An aspartate on a loop is the only acidic residue in a site rich in serine and threonine. The site belongs to the target, an immunoglobulin-like domain-containing protein from the Pseudomonas chlororaphis group, and the binder is an antibody Fv. Every complex described here is a computed model, and every outcome is a prediction rather than a measurement.

Target sequence: TVSLTATPSVAEGGTVVYTASVTAPVTGSPVVVTLSNGQTITIPVGESSGSVNFTAPNDALAGGSSLSTTITKADGGNYEKLEVSDKPAETSVTDTPDTTTLSLSA

Starting binder: VH: EVQLQQSGPELVKPGASVKISCKASGYTFEYYQMNWVKQSHGKSLEWIGDIFPNTDVTSYNQKFKARATLTVDKSSSTAYMELRSLTSEDSAVYYCVKRMLENNYFVGMDVWGTGTTVTVSS VL: DIVMTQSPASLAVSLGQRATISCRASKSVNLAGLDFLHWYQQKPGQPPKLLIYLASKLHSGVPVRFSGSGSGTDFTLNIHPVEEEDVATYYCQHNKRSTATFGSGTKLEIK

This is the structural model for those sequences.
């Protein structure tokens, strides 16, 4: 089973790292994991994980937001059937500190 | 105004191939998955496949996987579908279709192309 | 592979009454807490138009007399009150993961 994790929290405009993992090192051919956002992650032969970067959207609104990403498919490796986890990778996006707060203190 | 303008009708013989174009405008082409849908007589709809223009990653309906090829040209904001080894069962209207994006997922098919009629005759 | 079964195949409803269209998936279309099930309307000579996405969310510009409900495998499109302009064929569709499948369609007529 291929699973997906993500950087748990980033500021707006920050980088989210998506990591795809398998339980044992890949044999045969590399595993290519496709994400719901259209990005791909390659897990090389001999490795158990691979990663790709995603830049979180810049949001000036107060409060937090969340990104959710899933695996849509996985191909490759020396497997008869390569299963993927349904569990989404979640990232909290925190607001950039607001300069308006400084104005109110003055 | 988001628009998907498709190439004109095709009349082809069995065994031939056809390549349909879909020119996108009014949105950032590379950020959205492009889908292709077949509509046969009697109004059944079949999803053929999709492509992510930014990564060229494709997914296909297994029924069409051996005969269909989806490509894009990002510089011209144009998607293409090639369908090979045509039979009379391939006579249909073919649509390119954009999905909307919500919560980082592609969801409903919100913009449909103008449609391309393919007629396969012996 | 998820098979989408629509019922009924055709439906005749009086003006002002409720039309109810069913869509059943052979496997759950829920992923990440969302039901990847969408509804489309198609009038003769036109491409389909999106009505409802993610089971129950109304697409921009669609009248509020259209509503969607259901979860997992069983979904319903409701039209109340039915108006003359609603004569069309209605399709459900899932796009869970890397595949998509349409239902066979339901033709709505006014009786």
């Amino acid at each position: 089973t291929v699973s997906l994790t993500a950087t748990p929290s980033v500021a707006e405009g920050g980088t989210v790292v998506y990591t795809a993992s398998v339980t044992a090192p890949v044999t045969g051919s590399p595993v290519v994991v496709t994400l719901s956002n259209g990005q791909t992650i390659t897990i090389p032969v001999g490795e158990s994980s691979g990663s790709v970067n995603f830049t979180a959207p810049n949001d000036a609104l107060a409060g937090g937001s969340s990104l959710s990403t899933t695996i849509t498919k996985a191909d490759g490796g020396n497997y008869e059937k390569l299963e993927v986890s349904d569990k989404p990778a979640e990232t909290s996006v925190t607001d950039t500190p607001d300069t308006t707060t400084l104005s109110l203190s003055a | 105004e988001v628009q998907l303008q498709q190439s004109g009708p095709e009349l082809v013989k069995p065994g031939a191939s056809v390549k349909i174009s879909c020119k996108a405008s009014g949105y950032t082409f590379e950020y959205y998955q492009m889908n292709w849908v077949k509509q046969s007589h009697g109004k059944s709809l079949e999803w053929i496949g999709d492509i992510f223009p930014n990564t060229d990653v494709t997914s296909y309906n297994q029924k069409f996987k051996a005969r269909a090829t989806l490509t894009v040209d990002k510089s011209s904001s144009t998607a293409y579908m090639e369908l090979r080894s045509l039979t009379s069962e391939d006579s249909a209207v073919y649509y390119c279709v954009k999905r909307m994006l919500e919560n980082n997922y592609f969801v409903g098919m919100d913009v449909w192309g103008t449609g391309t009629t393919v007629t396969v005759s012996s | 592979d998820i098979v989408m079964t629509q019922s009924p195949a055709s439906l005749a409803v009086s003006l002002g009454q409720r039309a109810t269209i069913s869509c059943r998936a052979s496997k759950s279309v829920n992923l990440a807490g969302l039901d990847f099930l969408h509804w489309y309307q198609q009038k003769p000579g036109q491409p389909p138009k999106l009505l409802i996405y993610l089971a129950s969310k109304l697409h921009s510009g669609v009248p509020v007399r259209f509503s969607g409900s259901g979860s997992g495998t069983d979904f319903t499109l409701n039209i109340h009150p039915v108006e003359e302009e609603d004569v069309a064929t209605y399709y459900c569709q899932h796009n869970k993961r890397s595949t998509a499948t349409f239902g066979s369609g339901t033709k709505l007529e006014i009786k």

Numbering runs sequentially along each chain. Binder residues are marked VH or VL, and unmarked residues are the target's. Each mutant is made from, and compared with, the best design so far, called the reference.

VH Glu102, in CDR-H3, has no steady contact with the target. Is the VH p.Glu102Asp mutant predicted to bind worse than the starting design?

No, better, and it becomes the reference. VH Asp102 makes no steady contact either, but neighbouring VH Asn103 now hydrogen-bonds to the backbone of Ser66 and Ser68 and rests against Leu67. The shorter side chain may help the loop settle against this strand.

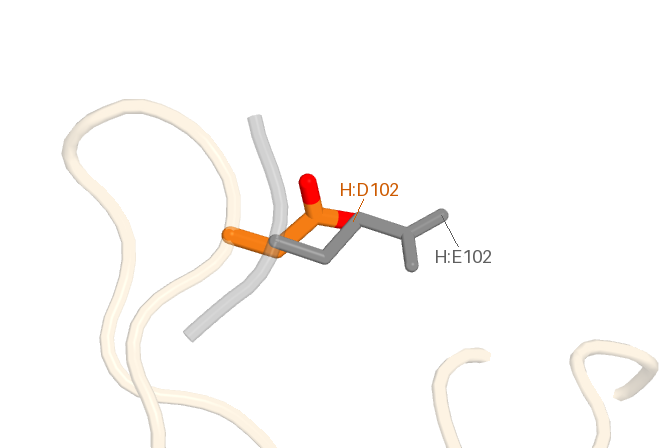
VH p.Glu102Asp, with no target residue near enough to draw; in close-ups the old side chain is gray, the new one orange and target residues blue. Only one of the repeated predictions is pictured each time, with dashes for its possible hydrogen bonds; a bond that most other predictions lack is treated as absent in the text.

VL Ala32, in CDR-L1, rests against Pro88. VL Arg97, in CDR-L3, forms a salt bridge with Asp86, hydrogen-bonds to the Ile71 backbone and touches Thr72. Does VL p.Ala32Gly + VL p.Arg97Ala favour predicted binding or disfavour it?

It strongly disfavours it, and the model cannot place the binder reliably. Losing the charge pair is a plausible cause, though glycine also removes a methyl group and may loosen CDR-L1.

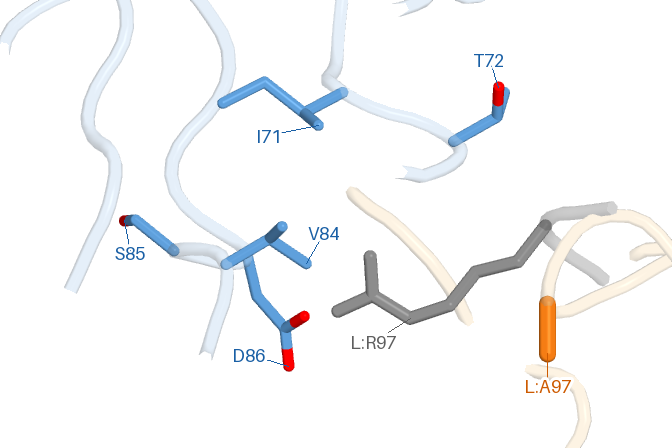
VL p.Arg97Ala, laid onto the earlier design's pose, near Ile71, Thr72 and Asp86.

VH Tyr105, in CDR-H3, lies across Ser36, Ser68, Thr69 and Thr70 and hydrogen-bonds to Ser68. VL Ser98, in CDR-L3, touches Lys73. Briefly, what does VH p.Tyr105Glu + VL p.Ser98Arg do to predicted binding?

It impairs it severely, leaving no trustworthy arrangement of the complex. Glutamate lacks the ring's broad surface, and arginine would put positive charge beside a lysine. Either could be responsible.

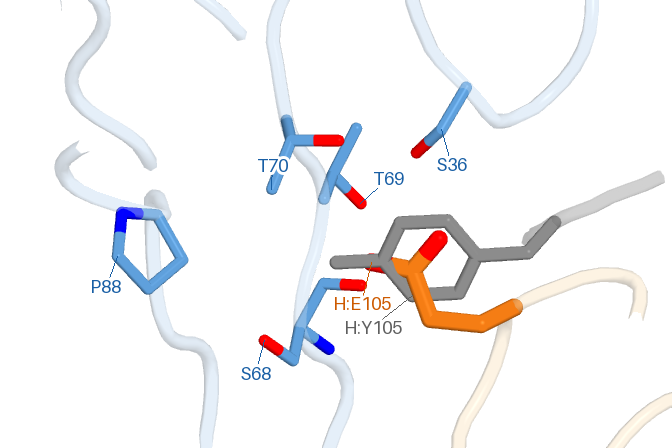
VH p.Tyr105Glu with Ser36, Ser68, Thr69 and Thr70.

VH Ser59, in CDR-H2, hydrogen-bonds to Lys73. VH Asn104, in CDR-H3, hydrogen-bonds to Tyr18 and Thr69, uses its backbone to bond with Ser36 and Asn37, and touches Phe54. Does VH p.Ser59Asn + VH p.Asn104Leu tend to improve or spoil modelled binding?

It spoils it badly, and no dependable binding position emerges. Leucine is close to asparagine in size but cannot form side-chain hydrogen bonds, which may matter alongside the added bulk at VH 59.

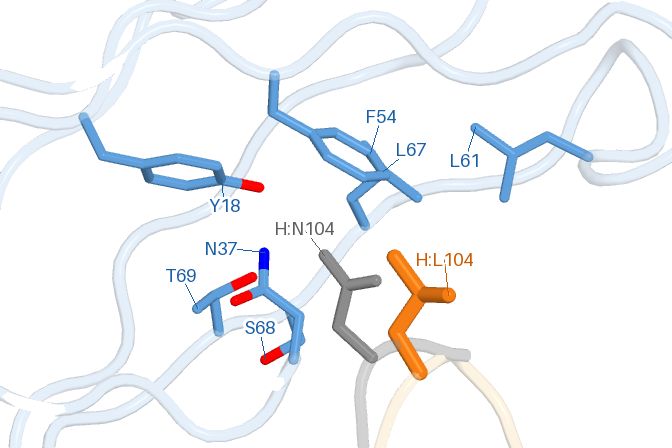
VH p.Asn104Leu with Tyr18, Asn37, Phe54 and Thr69.

VL Leu31, in CDR-L1, leans on Thr70 and Asp86, while VL Ser98 touches Lys73. Is VL p.Leu31Val + VL p.Ser98Asp expected to make the binder stickier?

No, much less sticky. VL Val31 only grazes Thr70, and VL Asp98 only grazes Thr72 and Lys73. VH Asn103 also loses its hold on Ser66 and Leu67. Valine may be too short to reach across, although the two edits are not separated here.

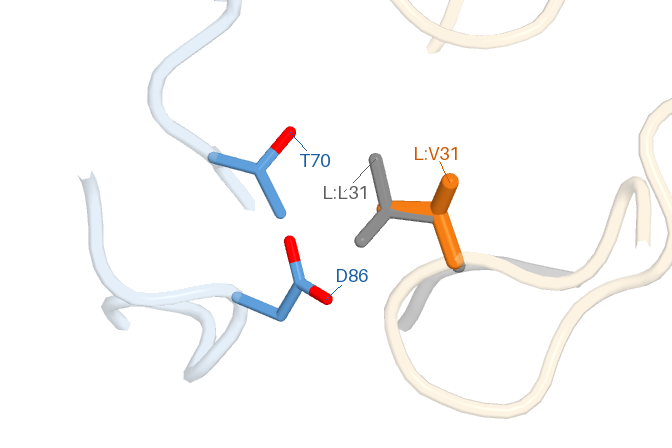
VL p.Leu31Val with Thr70 and Asp86.

VH Asn104 bonds to Tyr18, Thr69, Ser36 and Asn37, and VL Ala32 meets Pro88. Does VH p.Asn104Ser + VL p.Ala32Val strengthen or weaken the predicted complex?

It weakens it. VL Val32 still meets Pro88, but VH Ser104 merely brushes Ser66, Leu67 and Ser68, and VH Asn103 loses contacts too. Serine, though polar, is probably too short to replace the amide's network.

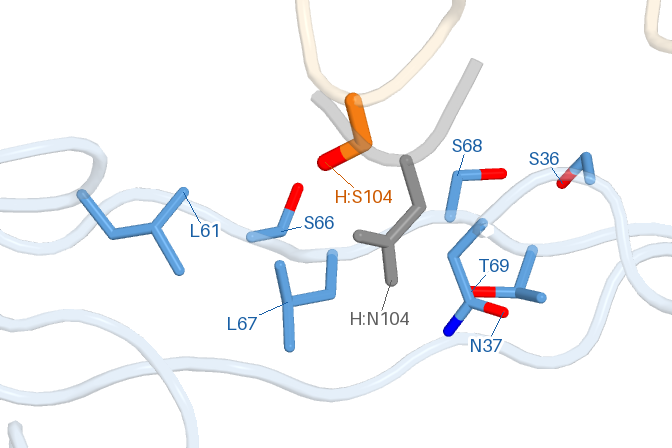
VH p.Asn104Ser with Ser36, Asn37 and the stretch from Ser66 to Thr69.

VH Phe52, in CDR-H2, lies against Gly38, and VL Ala32 against Pro88. Is the VH p.Phe52Tyr + VL p.Ala32Gly mutant predicted to bind worse than the reference?

Yes, worse. VH Tyr52 keeps the Gly38 contact, but VH Thr55 loses its hydrogen bond to that residue's backbone, and VL Gly32 hardly reaches Asp86 or Pro88. The added hydroxyl may disturb CDR-H2, or the missing methyl may loosen the fit at the proline.

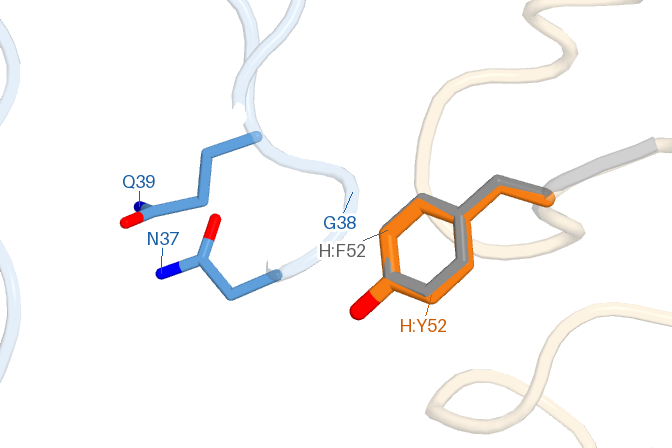
VH p.Phe52Tyr with Asn37, Gly38 and Gln39.

VH Tyr105 covers Ser36 and Ser68 through Thr70, while VL Arg97 pairs with Asp86 and contacts Ile71 and Thr72. Does VH p.Tyr105Thr + VL p.Arg97Asn favour or disfavour binding in the model?

It disfavours it heavily, and the binder shifts. VH Thr105 holds only Ser36, and VL Asn97 skims Thr72 and Lys73. New hydrogen bonds form to Gln39 and Ser36, but CDR-H2 loses those from VH Thr55 to Gly38 and VH Thr58 to Lys73. The smaller side chains seem unable to hold the original orientation.

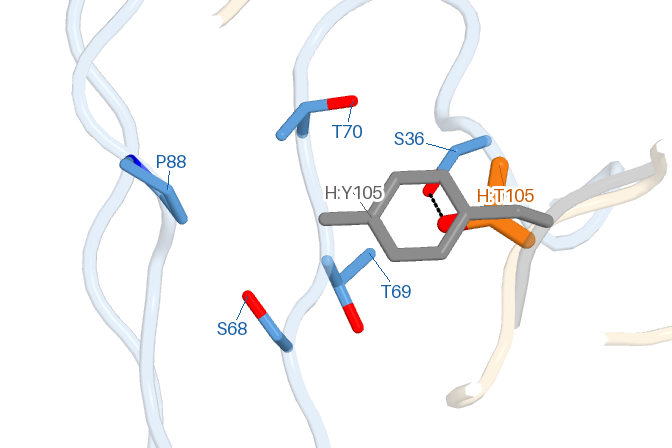
VH p.Tyr105Thr with Ser36, Ser68, Thr69 and Thr70.

VH Thr55, in CDR-H2, hydrogen-bonds to the Gly38 backbone and touches Thr40. VH Asn104 has its network around Tyr18 and Thr69. In short, how does VH p.Thr55Ile + VH p.Asn104Ile affect predicted binding?

It impairs it greatly, and the binder's placement becomes uncertain. Both edits exchange a hydrogen-bonding group for hydrocarbon, which probably leaves polar target atoms without partners.

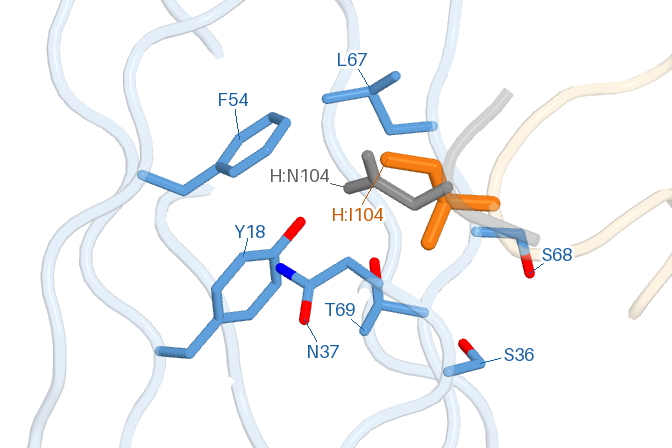
VH p.Asn104Ile with Tyr18, Ser36, Asn37, Phe54 and Thr69.

Neither VH Met100, in CDR-H3, nor VL Asp35, in CDR-L1, steadily touches the target. Would VH p.Met100Leu + VL p.Asp35Asn be expected to improve or spoil binding?

It is expected to improve it, and both edits pass into the new reference. Neither new residue makes a steady contact, so the contacts do not explain the gain. A less flexible side chain or the removal of a charge might help the loops indirectly.

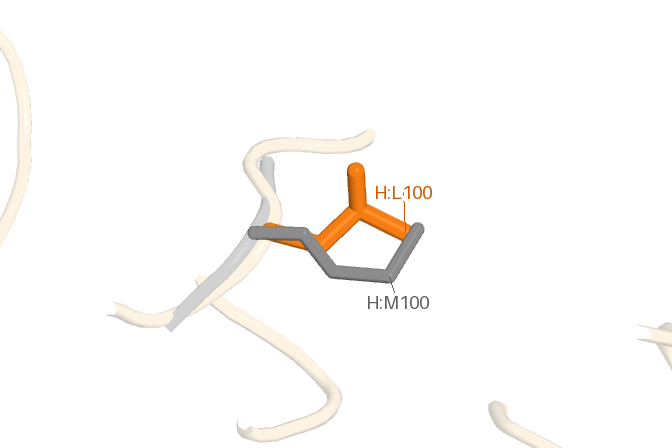
VH p.Met100Leu, with no target residue near enough to draw.

VH Thr55 bonds to the Gly38 backbone, and VL Ala32 sits against Pro88. Does VH p.Thr55Ser + VL p.Ala32Ser make the modelled binder stickier?

No, far less sticky. VL Ser32 keeps Pro88 and adds a hydrogen bond to the Asp86 backbone, but VH Ser55 scarcely meets Gly38 or Thr40, and VH Tyr105 loses Thr69. Threonine's methyl may help aim its hydroxyl, though either edit could be at fault. An added hydrogen bond need not mean a better design.

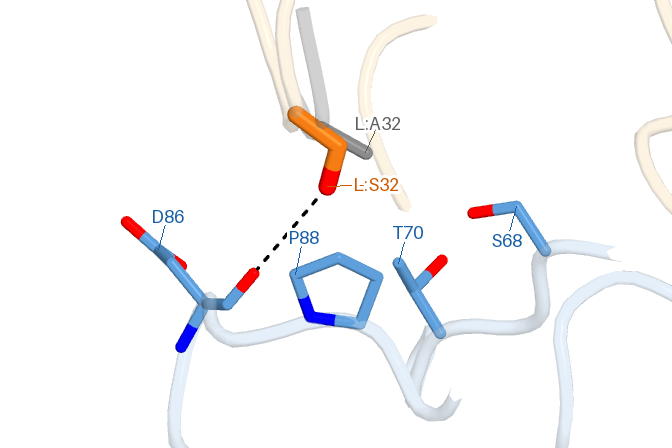
VL p.Ala32Ser with Thr70, Asp86 and Pro88.

VH Tyr31, in CDR-H1, has no steady target contact, and VL Ser98 touches Lys73. Does VH p.Tyr31Asn + VL p.Ser98Asp strengthen or weaken the computed complex?

It strengthens it, and the reference takes on both edits. VH Asn31 has no steady contact, VL Asp98 lies against Lys73, and VH Val57 regains a contact with Thr34. A carboxylate may suit the nearby lysine, but no salt bridge appears and neither edit can take sole credit. Since aspartate fits here, the earlier loss with VL p.Leu31Val + VL p.Ser98Asp more likely reflects the valine.

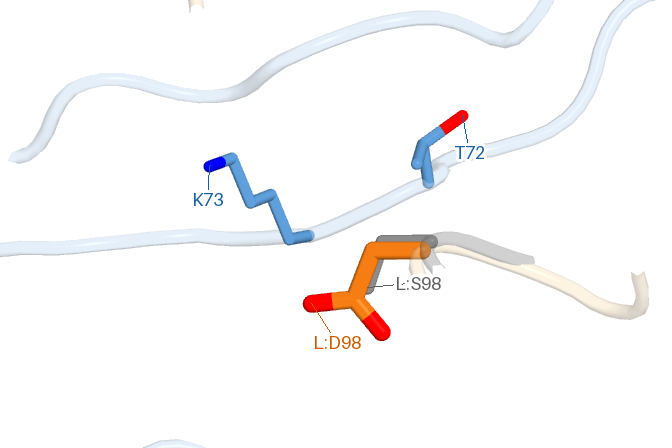
VL p.Ser98Asp with Thr72 and Lys73.

VH Asn104 still bonds to Tyr18, Thr69, Ser36 and Asn37, and VL Arg97 pairs with Asp86. Is the VH p.Asn104Asp + VL p.Arg97Leu mutant predicted to bind worse than the reference?

Yes, far worse, with no reliable docking position. Aspartate keeps asparagine's shape but loses its side-chain hydrogen-bond donor and brings a charge close to Phe54. Leucine cannot form the salt bridge. Either change might be enough.

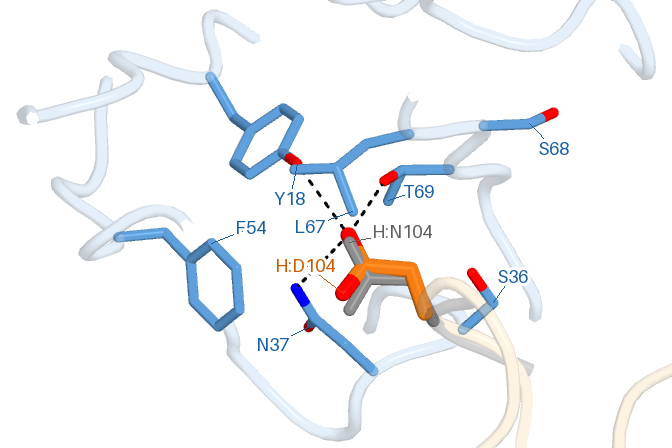
VH p.Asn104Asp with Tyr18, Ser36, Asn37, Phe54 and Thr69.

VH Tyr105 spans Ser36 and Ser68 through Thr70, and its neighbour VH Phe106 rests on Asn37. Does VH p.Tyr105Asp + VH p.Phe106Gln favour or disfavour predicted binding?

It disfavours it sharply. VH Asp105 just brushes Ser36 and Ser68, VH Gln106 just brushes Ser36, and VH Asn103 loses Leu67 and its bond to Ser68. This polar surface appears to be better covered by flat rings than by these polar side chains.

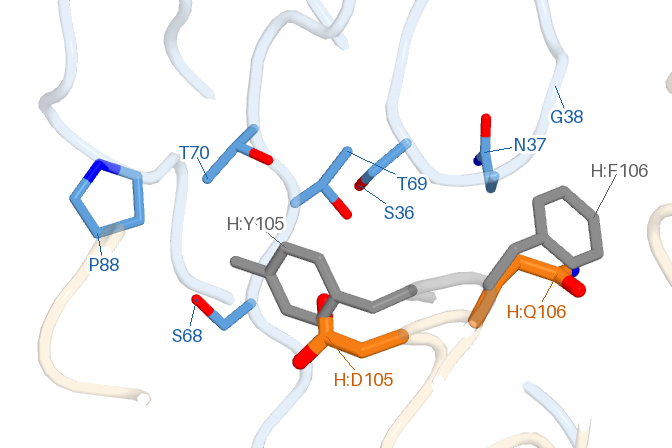
VH p.Tyr105Asp + VH p.Phe106Gln with Ser36, Asn37, Ser68, Thr69 and Thr70.

VH Asn103 bonds to the backbone of Ser66 and Ser68 and touches Leu67, while VL Asp98 touches Lys73. Briefly, what is the predicted effect of VH p.Asn103Asp + VL p.Asp98Ser on binding?

A large impairment. VL Ser98 touches Thr72 and Lys73, but VH Asp103 has no steady contact and VH Asn104 loses its bond to Tyr18. Earlier references carry serine at VL 98, so suspicion falls mainly on VH Asp103, whose carboxylate cannot donate hydrogen bonds to backbone carbonyls.

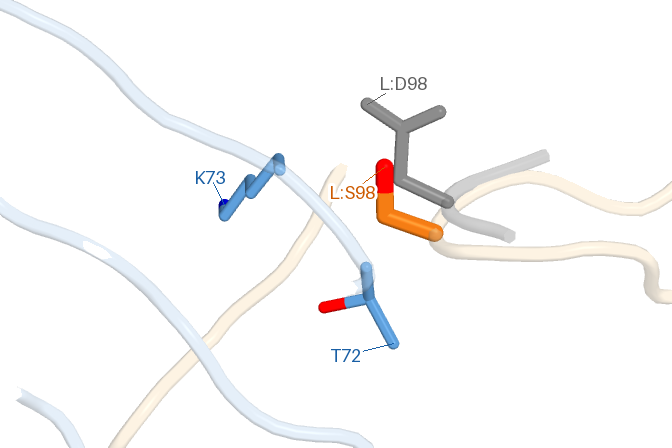
VL p.Asp98Ser with Thr72 and Lys73.

VH Tyr105 offers a ring to Ser36, Ser68, Thr69 and Thr70 and a hydrogen bond to Ser68, while VL Arg97 pairs with Asp86. Does VH p.Tyr105Gln + VL p.Arg97Asn tend to improve or spoil binding in the model?

It spoils it considerably. VH Gln105 hydrogen-bonds to Ser36, Thr70 and the Ser68 backbone, while VL Asn97 makes only glancing contact with Ile71 and Thr72. The new bonds apparently cannot make up for losing both the ring and the salt bridge.

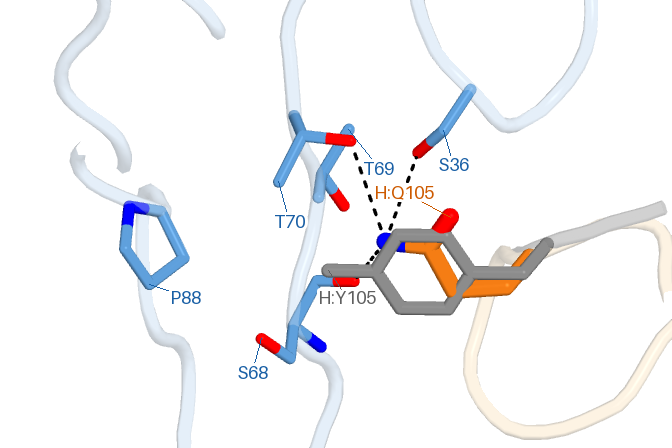
VH p.Tyr105Gln with Ser36, Ser68, Thr69 and Thr70.

In CDR-L3, VL Arg97 pairs with Asp86 and VL Asp98 lies against Lys73. Is VL p.Arg97Asn + VL p.Asp98Ala predicted to make the binder stickier?

No, much less sticky. VL Asn97 and VL Ala98 only skim the stretch from Ile71 to Lys73. The loss comes with VH Tyr105 left in place, which suggests that this loop's charges matter in their own right, though their shares are not separated.

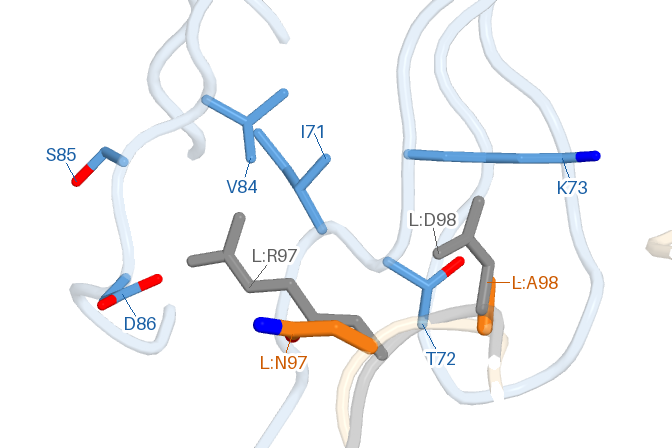
VL p.Arg97Asn + VL p.Asp98Ala with Ile71, Thr72, Lys73 and Asp86.

VH Phe52 lays its ring against Gly38. Does VH p.Phe52Ser strengthen or weaken the predicted complex?

It weakens it. VH Ser52 hardly reaches Gly38, VH Thr55 loses its bond there, and VH Val57 loses Thr34, although VH Phe106 gains a backbone bond with Ser36. Glycine leaves the backbone exposed, and phenylalanine probably both covers it and positions the rest of CDR-H2.

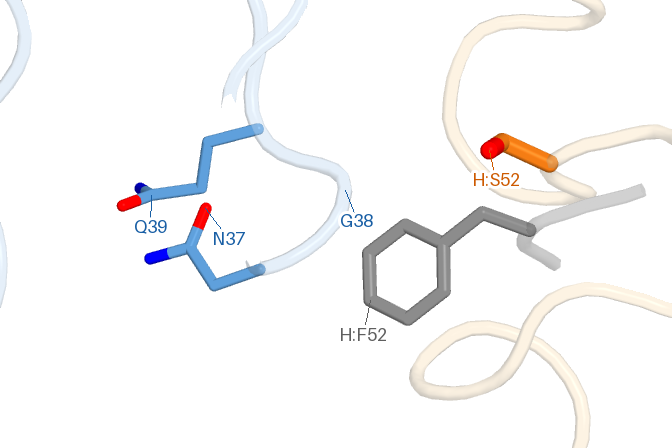
VH p.Phe52Ser with Asn37, Gly38 and Gln39.

The best design overall carries VH p.Tyr31Asn + VH p.Met100Leu + VH p.Glu102Asp + VL p.Asp35Asn + VL p.Ser98Asp. It is predicted to bind far better than the start, and its interface is modelled with confidence.

Final binder: VH: EVQLQQSGPELVKPGASVKISCKASGYTFENYQMNWVKQSHGKSLEWIGDIFPNTDVTSYNQKFKARATLTVDKSSSTAYMELRSLTSEDSAVYYCVKRLLDNNYFVGMDVWGTGTTVTVSS VL: DIVMTQSPASLAVSLGQRATISCRASKSVNLAGLNFLHWYQQKPGQPPKLLIYLASKLHSGVPVRFSGSGSGTDFTLNIHPVEEEDVATYYCQHNKRDTATFGSGTKLEIK

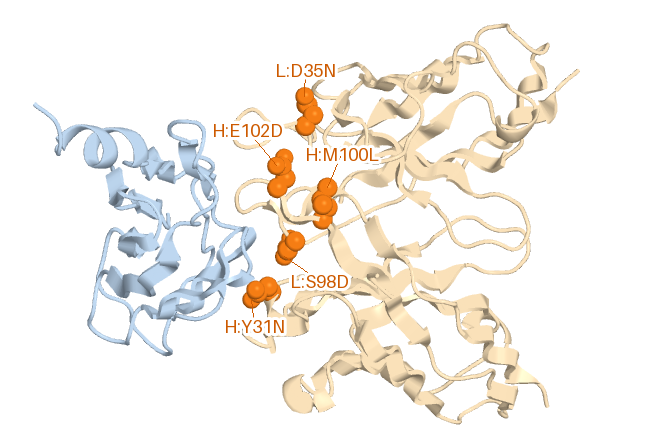
The whole final complex, with the target pale blue, the binder pale orange and side chains that differ from the start as orange spheres.

The predictions favour a CDR-H3 that combines neutral amides with rings: VH Asn103 along the Ser66 to Ser68 backbone, VH Asn104 bonding to Tyr18 and Thr69, VH Tyr105 across the serines and threonines, and VH Phe106 on Asn37. In CDR-H2, they favour VH Phe52 and VH Thr55 at Gly38, with VH Thr58 and VH Ser59 bonding to Lys73. On the light chain, they favour the long, positive VL Arg97 at Asp86, VL Leu31 beside it and a small VL Ala32 at Pro88, with aspartate accepted at VL 98 near Lys73.

They disfavour acidic side chains at VH 103 to 105, hydrophobic or shorter replacements for VH Asn104, removal of the rings and loss of the arginine. Most of that evidence comes from paired edits, so individual positions remain uncertain. Every predicted gain includes an edit at a residue with no steady target contact, so the models favour keeping the main contacts and tuning the loop residues around them.